The binder covers a stretch of the transcriptional regulatory protein TdiR that runs from a tryptophan-bearing loop, across a helix and the edge of a strand, to the last helix. Much of this surface is hydrophobic, with arginines around its rim. The structures and binding effects here are model predictions, and experiments might show something different.

Target: MNGVGAGDRASVCIVDDDASVRKSLANLLRSAGFGTFLFASGGEFLASDEAREAGCALLDLKMPGLGGLEIQRELALLGWGLPVICMSAHWNDDGLVQSMREGAVACLRKPFSEEALLEAIGLALRRR

Starting binder: NKKSFWDLSEKEAKRIISEMERITEEYGEEEAGERVKELWEEEGLPISDLKELLNKMFGFFPELYNYFN

Modelled complex:
């Protein structure tokens, strides 16, 4: 190994108001070699320094306060260029179709497999 | 000349996805795939956009994903 290991992978922001979901995703992504930053709300996420440096963000579309689409729009206004993957139970949930139209890399149907999650993150990290 | 799915209004995009859902609920995988292909052709939309949509929508239309990929 010429100095590249699993710890050199990008960090992923996880924004979901469900603590068990945040913990499960963090454990999975850390075992796959990603750093993780966890946020219970859009406000906490948008105020963070970590969001500016992450490789992508997993956004739950339905959260109290700012939903995933609103967070995505705030990221665009801030000019961070952070790739977004949305999570939702159904394609017809408010904001999902518009999130894809406004540039989300992928939307994951809950519940989703480890393979689907990692594939979506791979797509996001290849975006410029 | 050809329109893009990604240039449709949100209302039109949702209508087309809703039709796709109805087709997948009514027909088996092969028949649903053929009927969704016909839907996209009737709307004047390129099949490449359908494949892109299915690749973005992880787990929402697994039968269509399999048929087109």
């Amino acid at each position: 190994m010429n100095g590249v290991g699993a710890g050199d992978r990008a960090s992923v922001c996880i924004v979901d108001d469900d603590a068990s979901v945040r913990k499960s995703l963090a454990n999975l992504l850390r075992s796959a070699g990603f750093g993780t930053f966890l946020f219970a709300s859009g406000g906490e996420f948008l105020a963070s320094d970590e969001a500016r440096e992450a490789g992508c963000a997993l956004l739950d579309l339905k959260m109290p306060g700012l939903g995933g689409l609103e967070i995505q729009r705030e990221l665009a206004l801030l000019g961070w260029g952070l790739p977004v993957i949305c999570m939702s139970a159904h394609w017809n949930d408010d904001g999902l179709v518009q999130s894809m139209r406004e540039g989300a890399v992928a939307c994951l149907r809950k519940p989703f497999s480890e393979e689907a999650l990692l594939e979506a993150i791979g797509l996001a990290l290849r975006r410029r | 000349n050809k329109k893009s799915f990604w240039d449709l209004s949100e209302k039109e995009a949702k209508r087309i996805i809703s039709e796709m859902e109805r087709i997948t609920e009514e027909y088996g995988e092969e028949e649903a795939g053929e009927r969704v292909k016909e839907l996209w052709e009737e709307e004047g939309l390129p099949i490449s956009d359908l494949k892109e949509l299915l690749n973005k929508m992880f787990g929402f239309f697994p039968e269509l994903y399999n048929y087109f990929n």

Residues numbered up to 69 below are the binder's, and higher numbers are the target's. The starting binder is the first lead.

## Variant 1: Phe58Met

Loop residue Phe58 lies against the target's Ala106, Leu108, Ala116, Glu119, Ala120 and Leu123, and its backbone hydrogen-bonds with Cys107 and Arg109. Phe58Met is predicted to bind better than the starting binder and becomes the current lead. Methionine keeps the backbone bonds while giving up Ala116 and Leu123. A flexible hydrophobic chain may fit this alanine-lined patch more easily than a rigid ring.

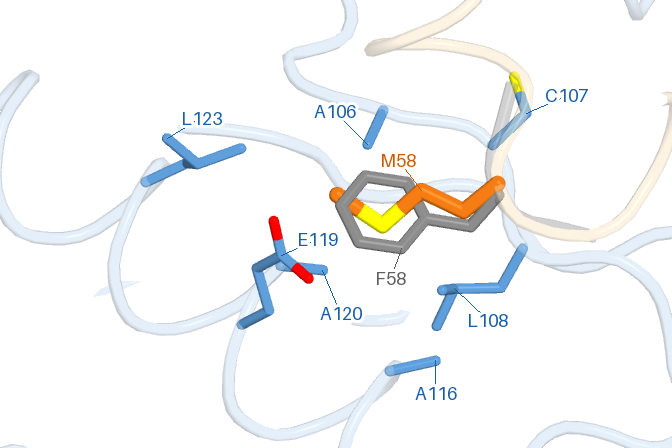
Phe58Met near Leu108 and Ala120, with the old side chain gray, the new one orange and target residues blue. Here and below, any dashes link polar atoms that lie close in one sampled model; some don't hold up in repeat predictions, and the text doesn't count them.

## Variant 2: Ser9Asp, Ile17Thr, Ser18Leu

Ser9 grazes Arg101, while Ile17 and Ser18, in helix 1, rest on Trp91. This variant is a far weaker predicted binder than the current lead. Both replacements in the helix still touch Trp91, but Lys14 loses Trp91 and Val97. Disturbed helix packing could be responsible.

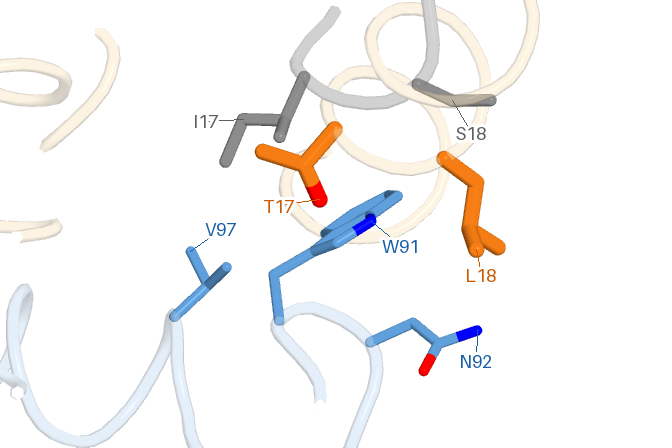
Ile17Thr and Ser18Leu with Trp91, Asn92 and Val97.

## Variant 3: Phe5Trp, Glu21Asp, Phe60Leu

Phe5 brushes Arg101, Glu21 hydrogen-bonds to Trp91, and Phe60 sits among Ser88, His90, Trp91, Leu96 and the Cys107–Arg109 strand. Together, the substitutions sharply weaken predicted affinity. No reliable pose emerges. Losing the well-surrounded Phe60 ring is a plausible cause, though it is not tested alone.

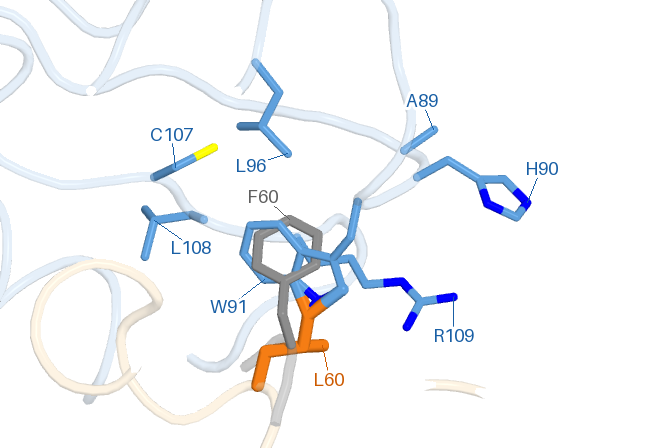
Phe60Leu with His90, Trp91, Leu96 and Leu108.

## Variant 4: Phe5Ile, Glu10Asp, Lys56Gln

Phe5 and Glu10 touch the target only lightly. Lys56, in helix 3, lies on Met100, hydrogen-bonds to the backbones of Met100, Ala104 and Cys107, and sits near Arg127. These changes are predicted to make a better binder, and all three carry forward into the new lead.

Gln56 keeps the Met100 packing and Cys107 pairing without putting a positive charge beside Arg127. Asp10 meets Arg101 and bonds to the Gln98 backbone, Ile5 makes no lasting contact, and Phe61 now reaches Trp91. Relief of charge repulsion may help, but no single substitution can take the credit.

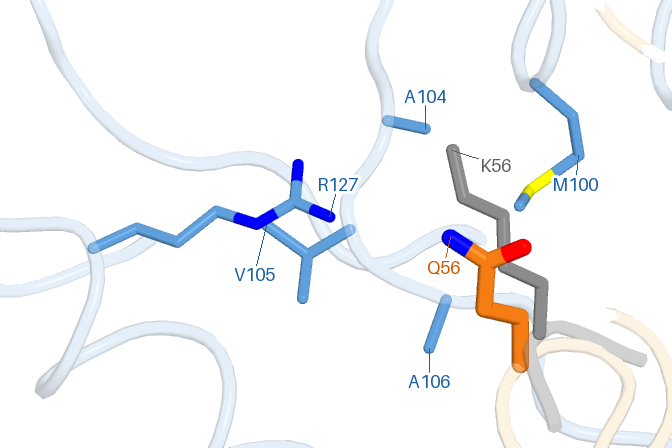
Lys56Gln with Met100, Ala104 and Arg127.

## Variant 5: Leu8Ala, Asp10Glu, Phe61Arg

Leu8's backbone bonds to Arg101, Asp10 contacts Gln98 and Arg101, and Phe61 leans on Trp91. Next to the current lead, this variant is expected to bind far worse. All three contacts fade, and Lys14 and Ser18 leave Trp91. A charged arginine probably replaces the ring poorly.

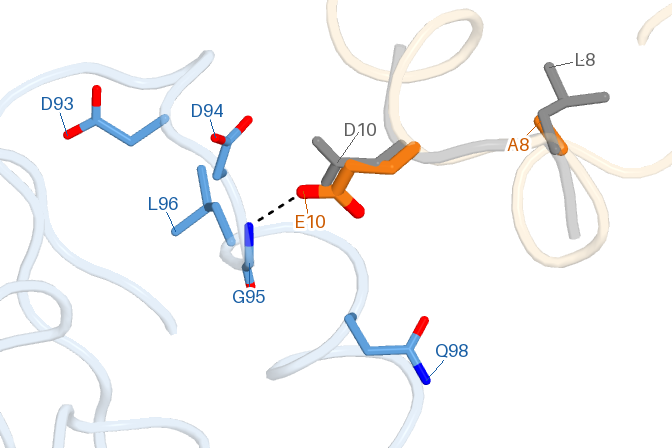
Asp10Glu and Leu8Ala with Asp94, Leu96 and Gln98, the old binder overlaid on the new pose.

## Variant 6: Trp6Tyr, Met58Leu, Gly59Glu

Trp6 covers Val97, Met100 and Arg101, Met58 packs between Leu108 and the last helix, and Gly59's backbone bonds to Arg109. The result is a weaker predicted binder than the current lead. Tyr6 loses Val97, and Leu58 loses Glu119 and Leu123. Glu59 reaches Phe112, Ser113 and Ala116 but drops the Arg109 bond, which may be a poor trade.

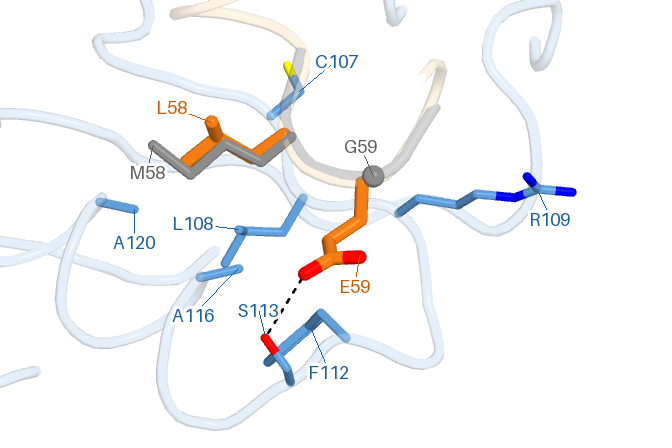
Met58Leu and Gly59Glu with Leu108, Arg109 and Ser113.

## Variant 7: Glu21Lys, Gln56Lys, Met58Pro

Glu21 hydrogen-bonds to His90 and Trp91, while Gln56 and Met58 pair with the target strand. Predicted affinity falls steeply. Lys21 loses the hydrogen bonds, Lys56 returns positive charge near Arg127, and Pro58 touches only Leu108. Proline has no backbone NH, which likely explains the loss of its strand pairing.

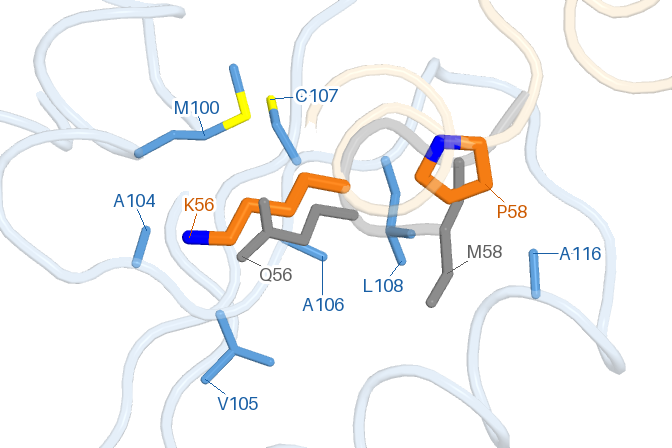
Met58Pro and Gln56Lys with Met100, Cys107 and Leu108.

## Variant 8: Ser9Ala

Ser9, in the loop before helix 1, skims Arg101. Ser9Ala is predicted to leave binding about the same, so the lead stays. Alanine skims it too, suggesting the hydroxyl contributes little.

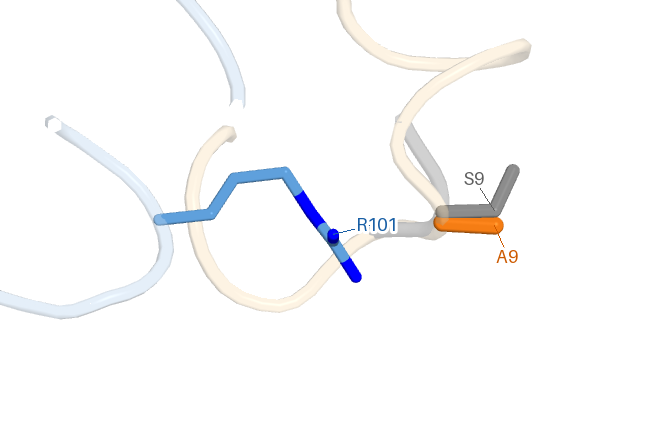
Ser9Ala beside Arg101.

## Variant 9: Asp10Gln

Asp10 rests against Arg101 and bonds to the Gln98 backbone. The variant and the current lead bind about equally well in the model, and Asp10 stays. Gln10 keeps only the Arg101 contact, so both the charge and the hydrogen bond seem dispensable.

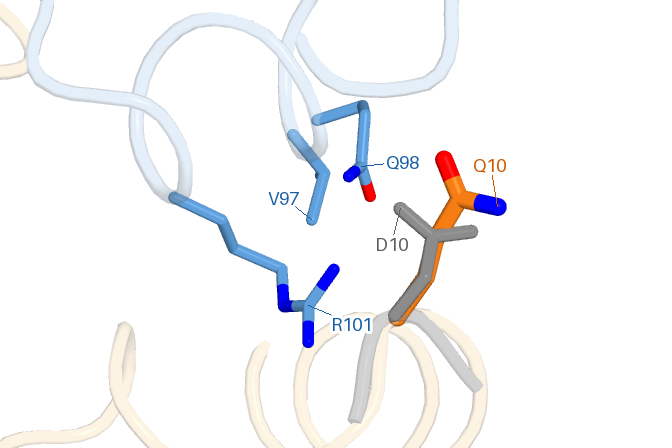
Asp10Gln with Val97, Gln98 and Arg101.

## Variant 10: Glu52Gln, Gln56Ile, Phe60Ile

Glu52 is just within reach of Arg127, Gln56 lies on Met100, and Phe60 sits between the Trp91 loop and the strand. This is a far weaker predicted binder than the current lead. The model finds no dependable pose. As in variant 3, an aliphatic residue may fill Phe60's space poorly, although other substitutions again cloud the comparison.

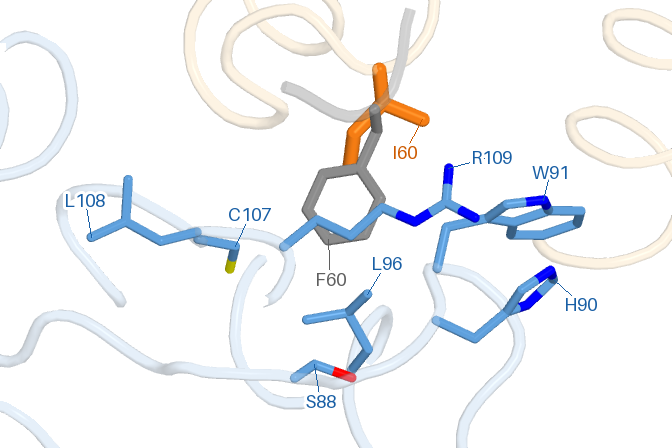
Phe60Ile with His90, Trp91, Leu96 and Leu108.

## Variant 11: Ser9Trp, Lys14Ile, Glu21Tyr

Ser9 borders Arg101, Lys14 lies across Trp91 and Val97, and Glu21 bonds to His90 and Trp91. The combination weakens predicted affinity. Ile14 keeps its packing and Trp9 gains nothing. Tyr21 touches Trp91 without the hydrogen bonds, which may account for part of the loss.

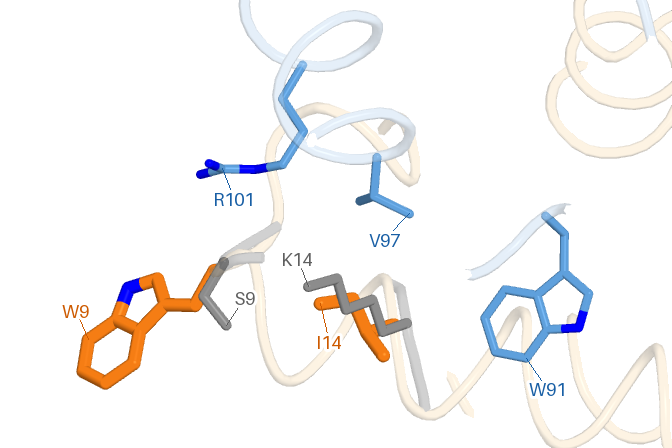
Lys14Ile and Ser9Trp with Trp91, Val97 and Arg101.

## Variant 12: Glu21Asp, Asn55His, Met58Leu

Glu21 bonds to His90 and Trp91, Asn55 grazes Leu123, and Met58 contacts Leu108 and the last helix. Binding is predicted to be about unchanged, and nothing carries forward. Asp21 keeps the Trp91 bond, His55 bonds to Glu119, and Leu58 preserves its strand pairing, though Gly59 loses Arg109. Leucine looks tolerable at 58, unless gains elsewhere mask a cost.

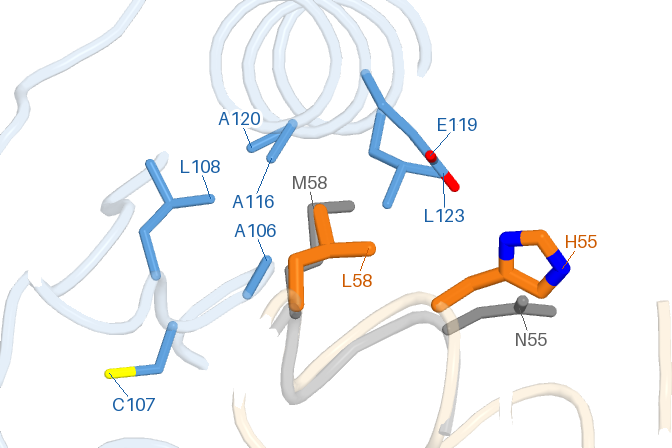
Met58Leu and Asn55His with Leu108, Glu119 and Leu123.

## Variant 13: Ala13Phe, Lys14Arg, Ile17Leu

In helix 1, Ala13 scarcely reaches Val97, Lys14 spans Trp91 and Val97, and Ile17 touches Trp91. The variant is expected to bind far worse than the current lead. Phe13 packs against Val97 and Arg101, Arg14 bonds to Asn92, and Leu17 stays on Trp91. Trp6 and Asp10 lose contacts, so the added bulk may crowd its neighbours.

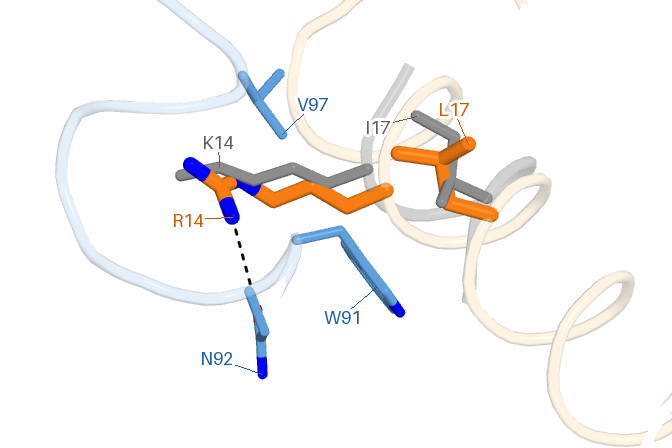
Lys14Arg and Ile17Leu with Trp91, Asn92 and Val97.

## Variant 14: Phe61Gln

Loop residue Phe61 packs against Trp91. Phe61Gln makes a far weaker predicted binder than the current lead. Glutamine holds no lasting contact, and Lys14 and Ser18 come off Trp91, as in variant 5. The ring probably both covers the tryptophan and helps position helix 1.

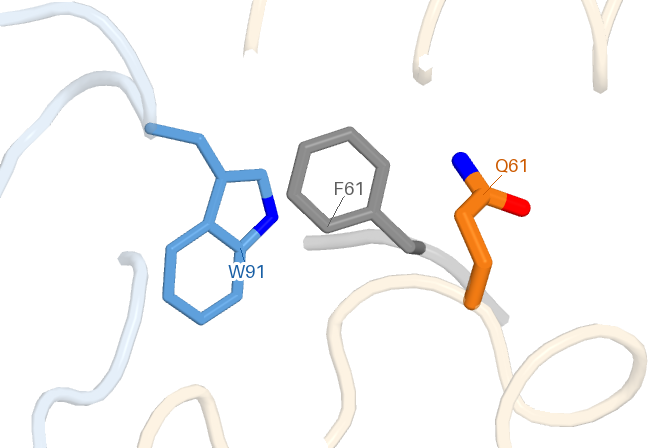
Phe61Gln beside Trp91.

## Variant 15: Leu8Asn, Ile17Val, Phe61Leu

Leu8's backbone bonds to Arg101, while Ile17 and Phe61 touch Trp91. These substitutions greatly reduce predicted affinity. Asn8 and Val17 keep their contacts, but Leu61 does not hold Trp91. Hydrophobicity alone may be insufficient at 61.

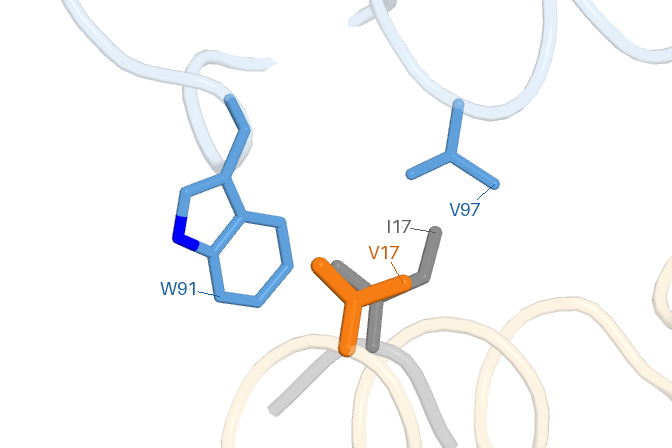
Ile17Val with Trp91 and Val97.

## Variant 16: Ser9Trp

Ser9 sits at the fringe of the interface, by Arg101. Tryptophan alone is predicted to leave a poorer binder than the current lead. It still only brushes Arg101. Asp10 loses its Gln98 bond, but variant 9 tolerates that, so the contacts do not explain the drop.

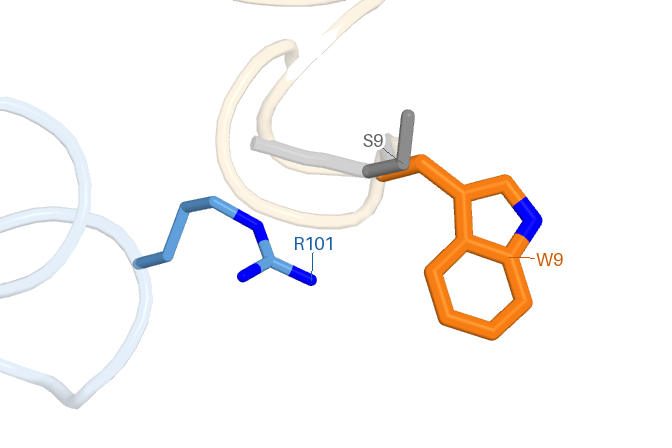
Ser9Trp beside Arg101.

## Variant 17: Glu21Asp

Glu21 hydrogen-bonds to both His90 and Trp91. The variant binds about as well as the current lead in the model, so Glu21 stays. The shorter acid keeps Trp91 and loses His90, suggesting the His90 bond is optional. This also points to the other substitutions for variant 3's result.

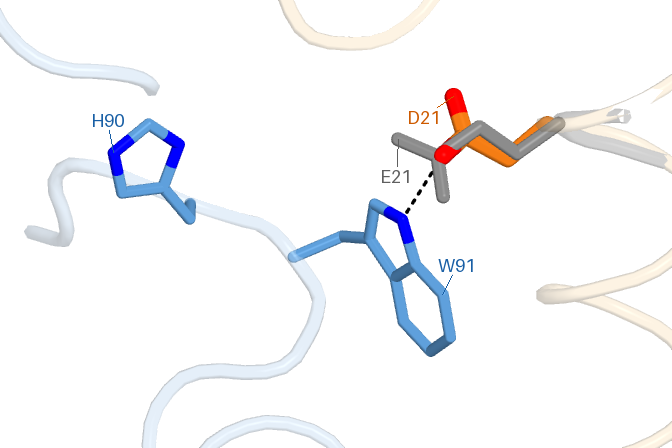
Glu21Asp with His90 and Trp91.

## Variant 18: Gly59Ile

Gly59 bonds to Arg109 through its backbone. Gly59Ile is a far weaker predicted binder than the current lead. Isoleucine packs against Leu108, Arg109 and Ala116, but that bond disappears, along with Met58's pairing to Cys107. As with Glu59, a side chain here seems to disturb the loop's fit against the strand.

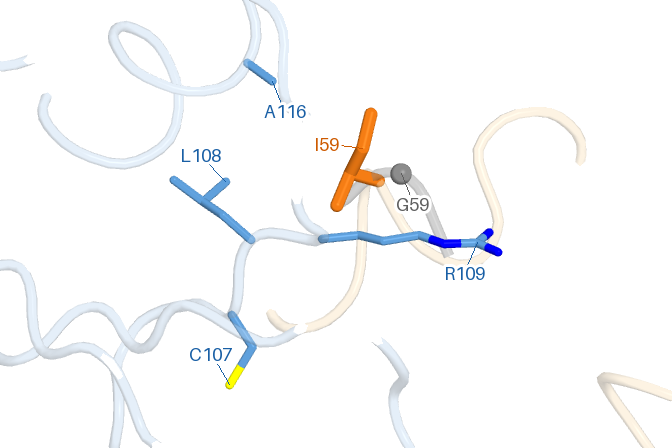
Gly59Ile with Cys107, Leu108, Arg109 and Ala116.

## What this target wants

The best design is variant 4, carrying Phe5Ile, Glu10Asp, Lys56Gln and Phe58Met. It is predicted to bind better than the start, with a confidently modelled interface.

Final binder: NKKSIWDLSDKEAKRIISEMERITEEYGEEEAGERVKELWEEEGLPISDLKELLNQMMGFFPELYNYFN

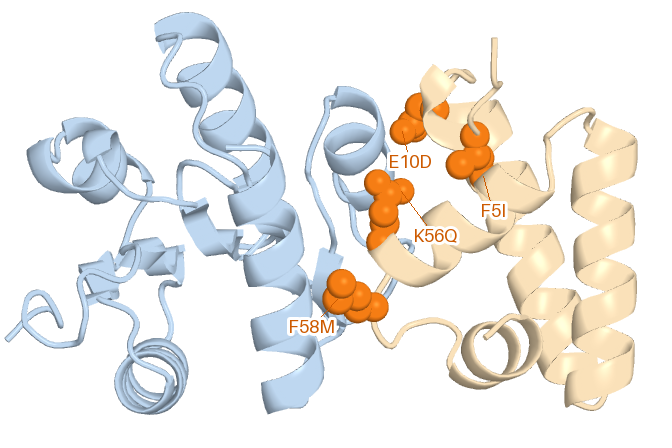
The final complex, with the target pale blue, the binder pale orange and changed side chains as orange spheres.

The predictions favor an interface built on binder residues 56 to 61, whose backbone pairs with the target's Cys107 and Arg109. They favor methionine at 58, perhaps leucine, with glycine at 59 and phenylalanine at 61 against Trp91. Phenylalanine at 60 and a neutral glutamine at 56 also look preferable, though that evidence comes from combined substitutions.

In helix 1, Lys14, Ile17 and Ser18 pack around Trp91, and either acid serves at 21. Trp6 covers Val97 and Met100. At the rim, serine or alanine suits 9, and aspartate or glutamine suits 10.

The predictions argue against tryptophan at 9, bulk at 59 and losing the ring at 61. Less directly, they discourage proline at 58, aliphatic replacements at 60 and positive charge near Arg127.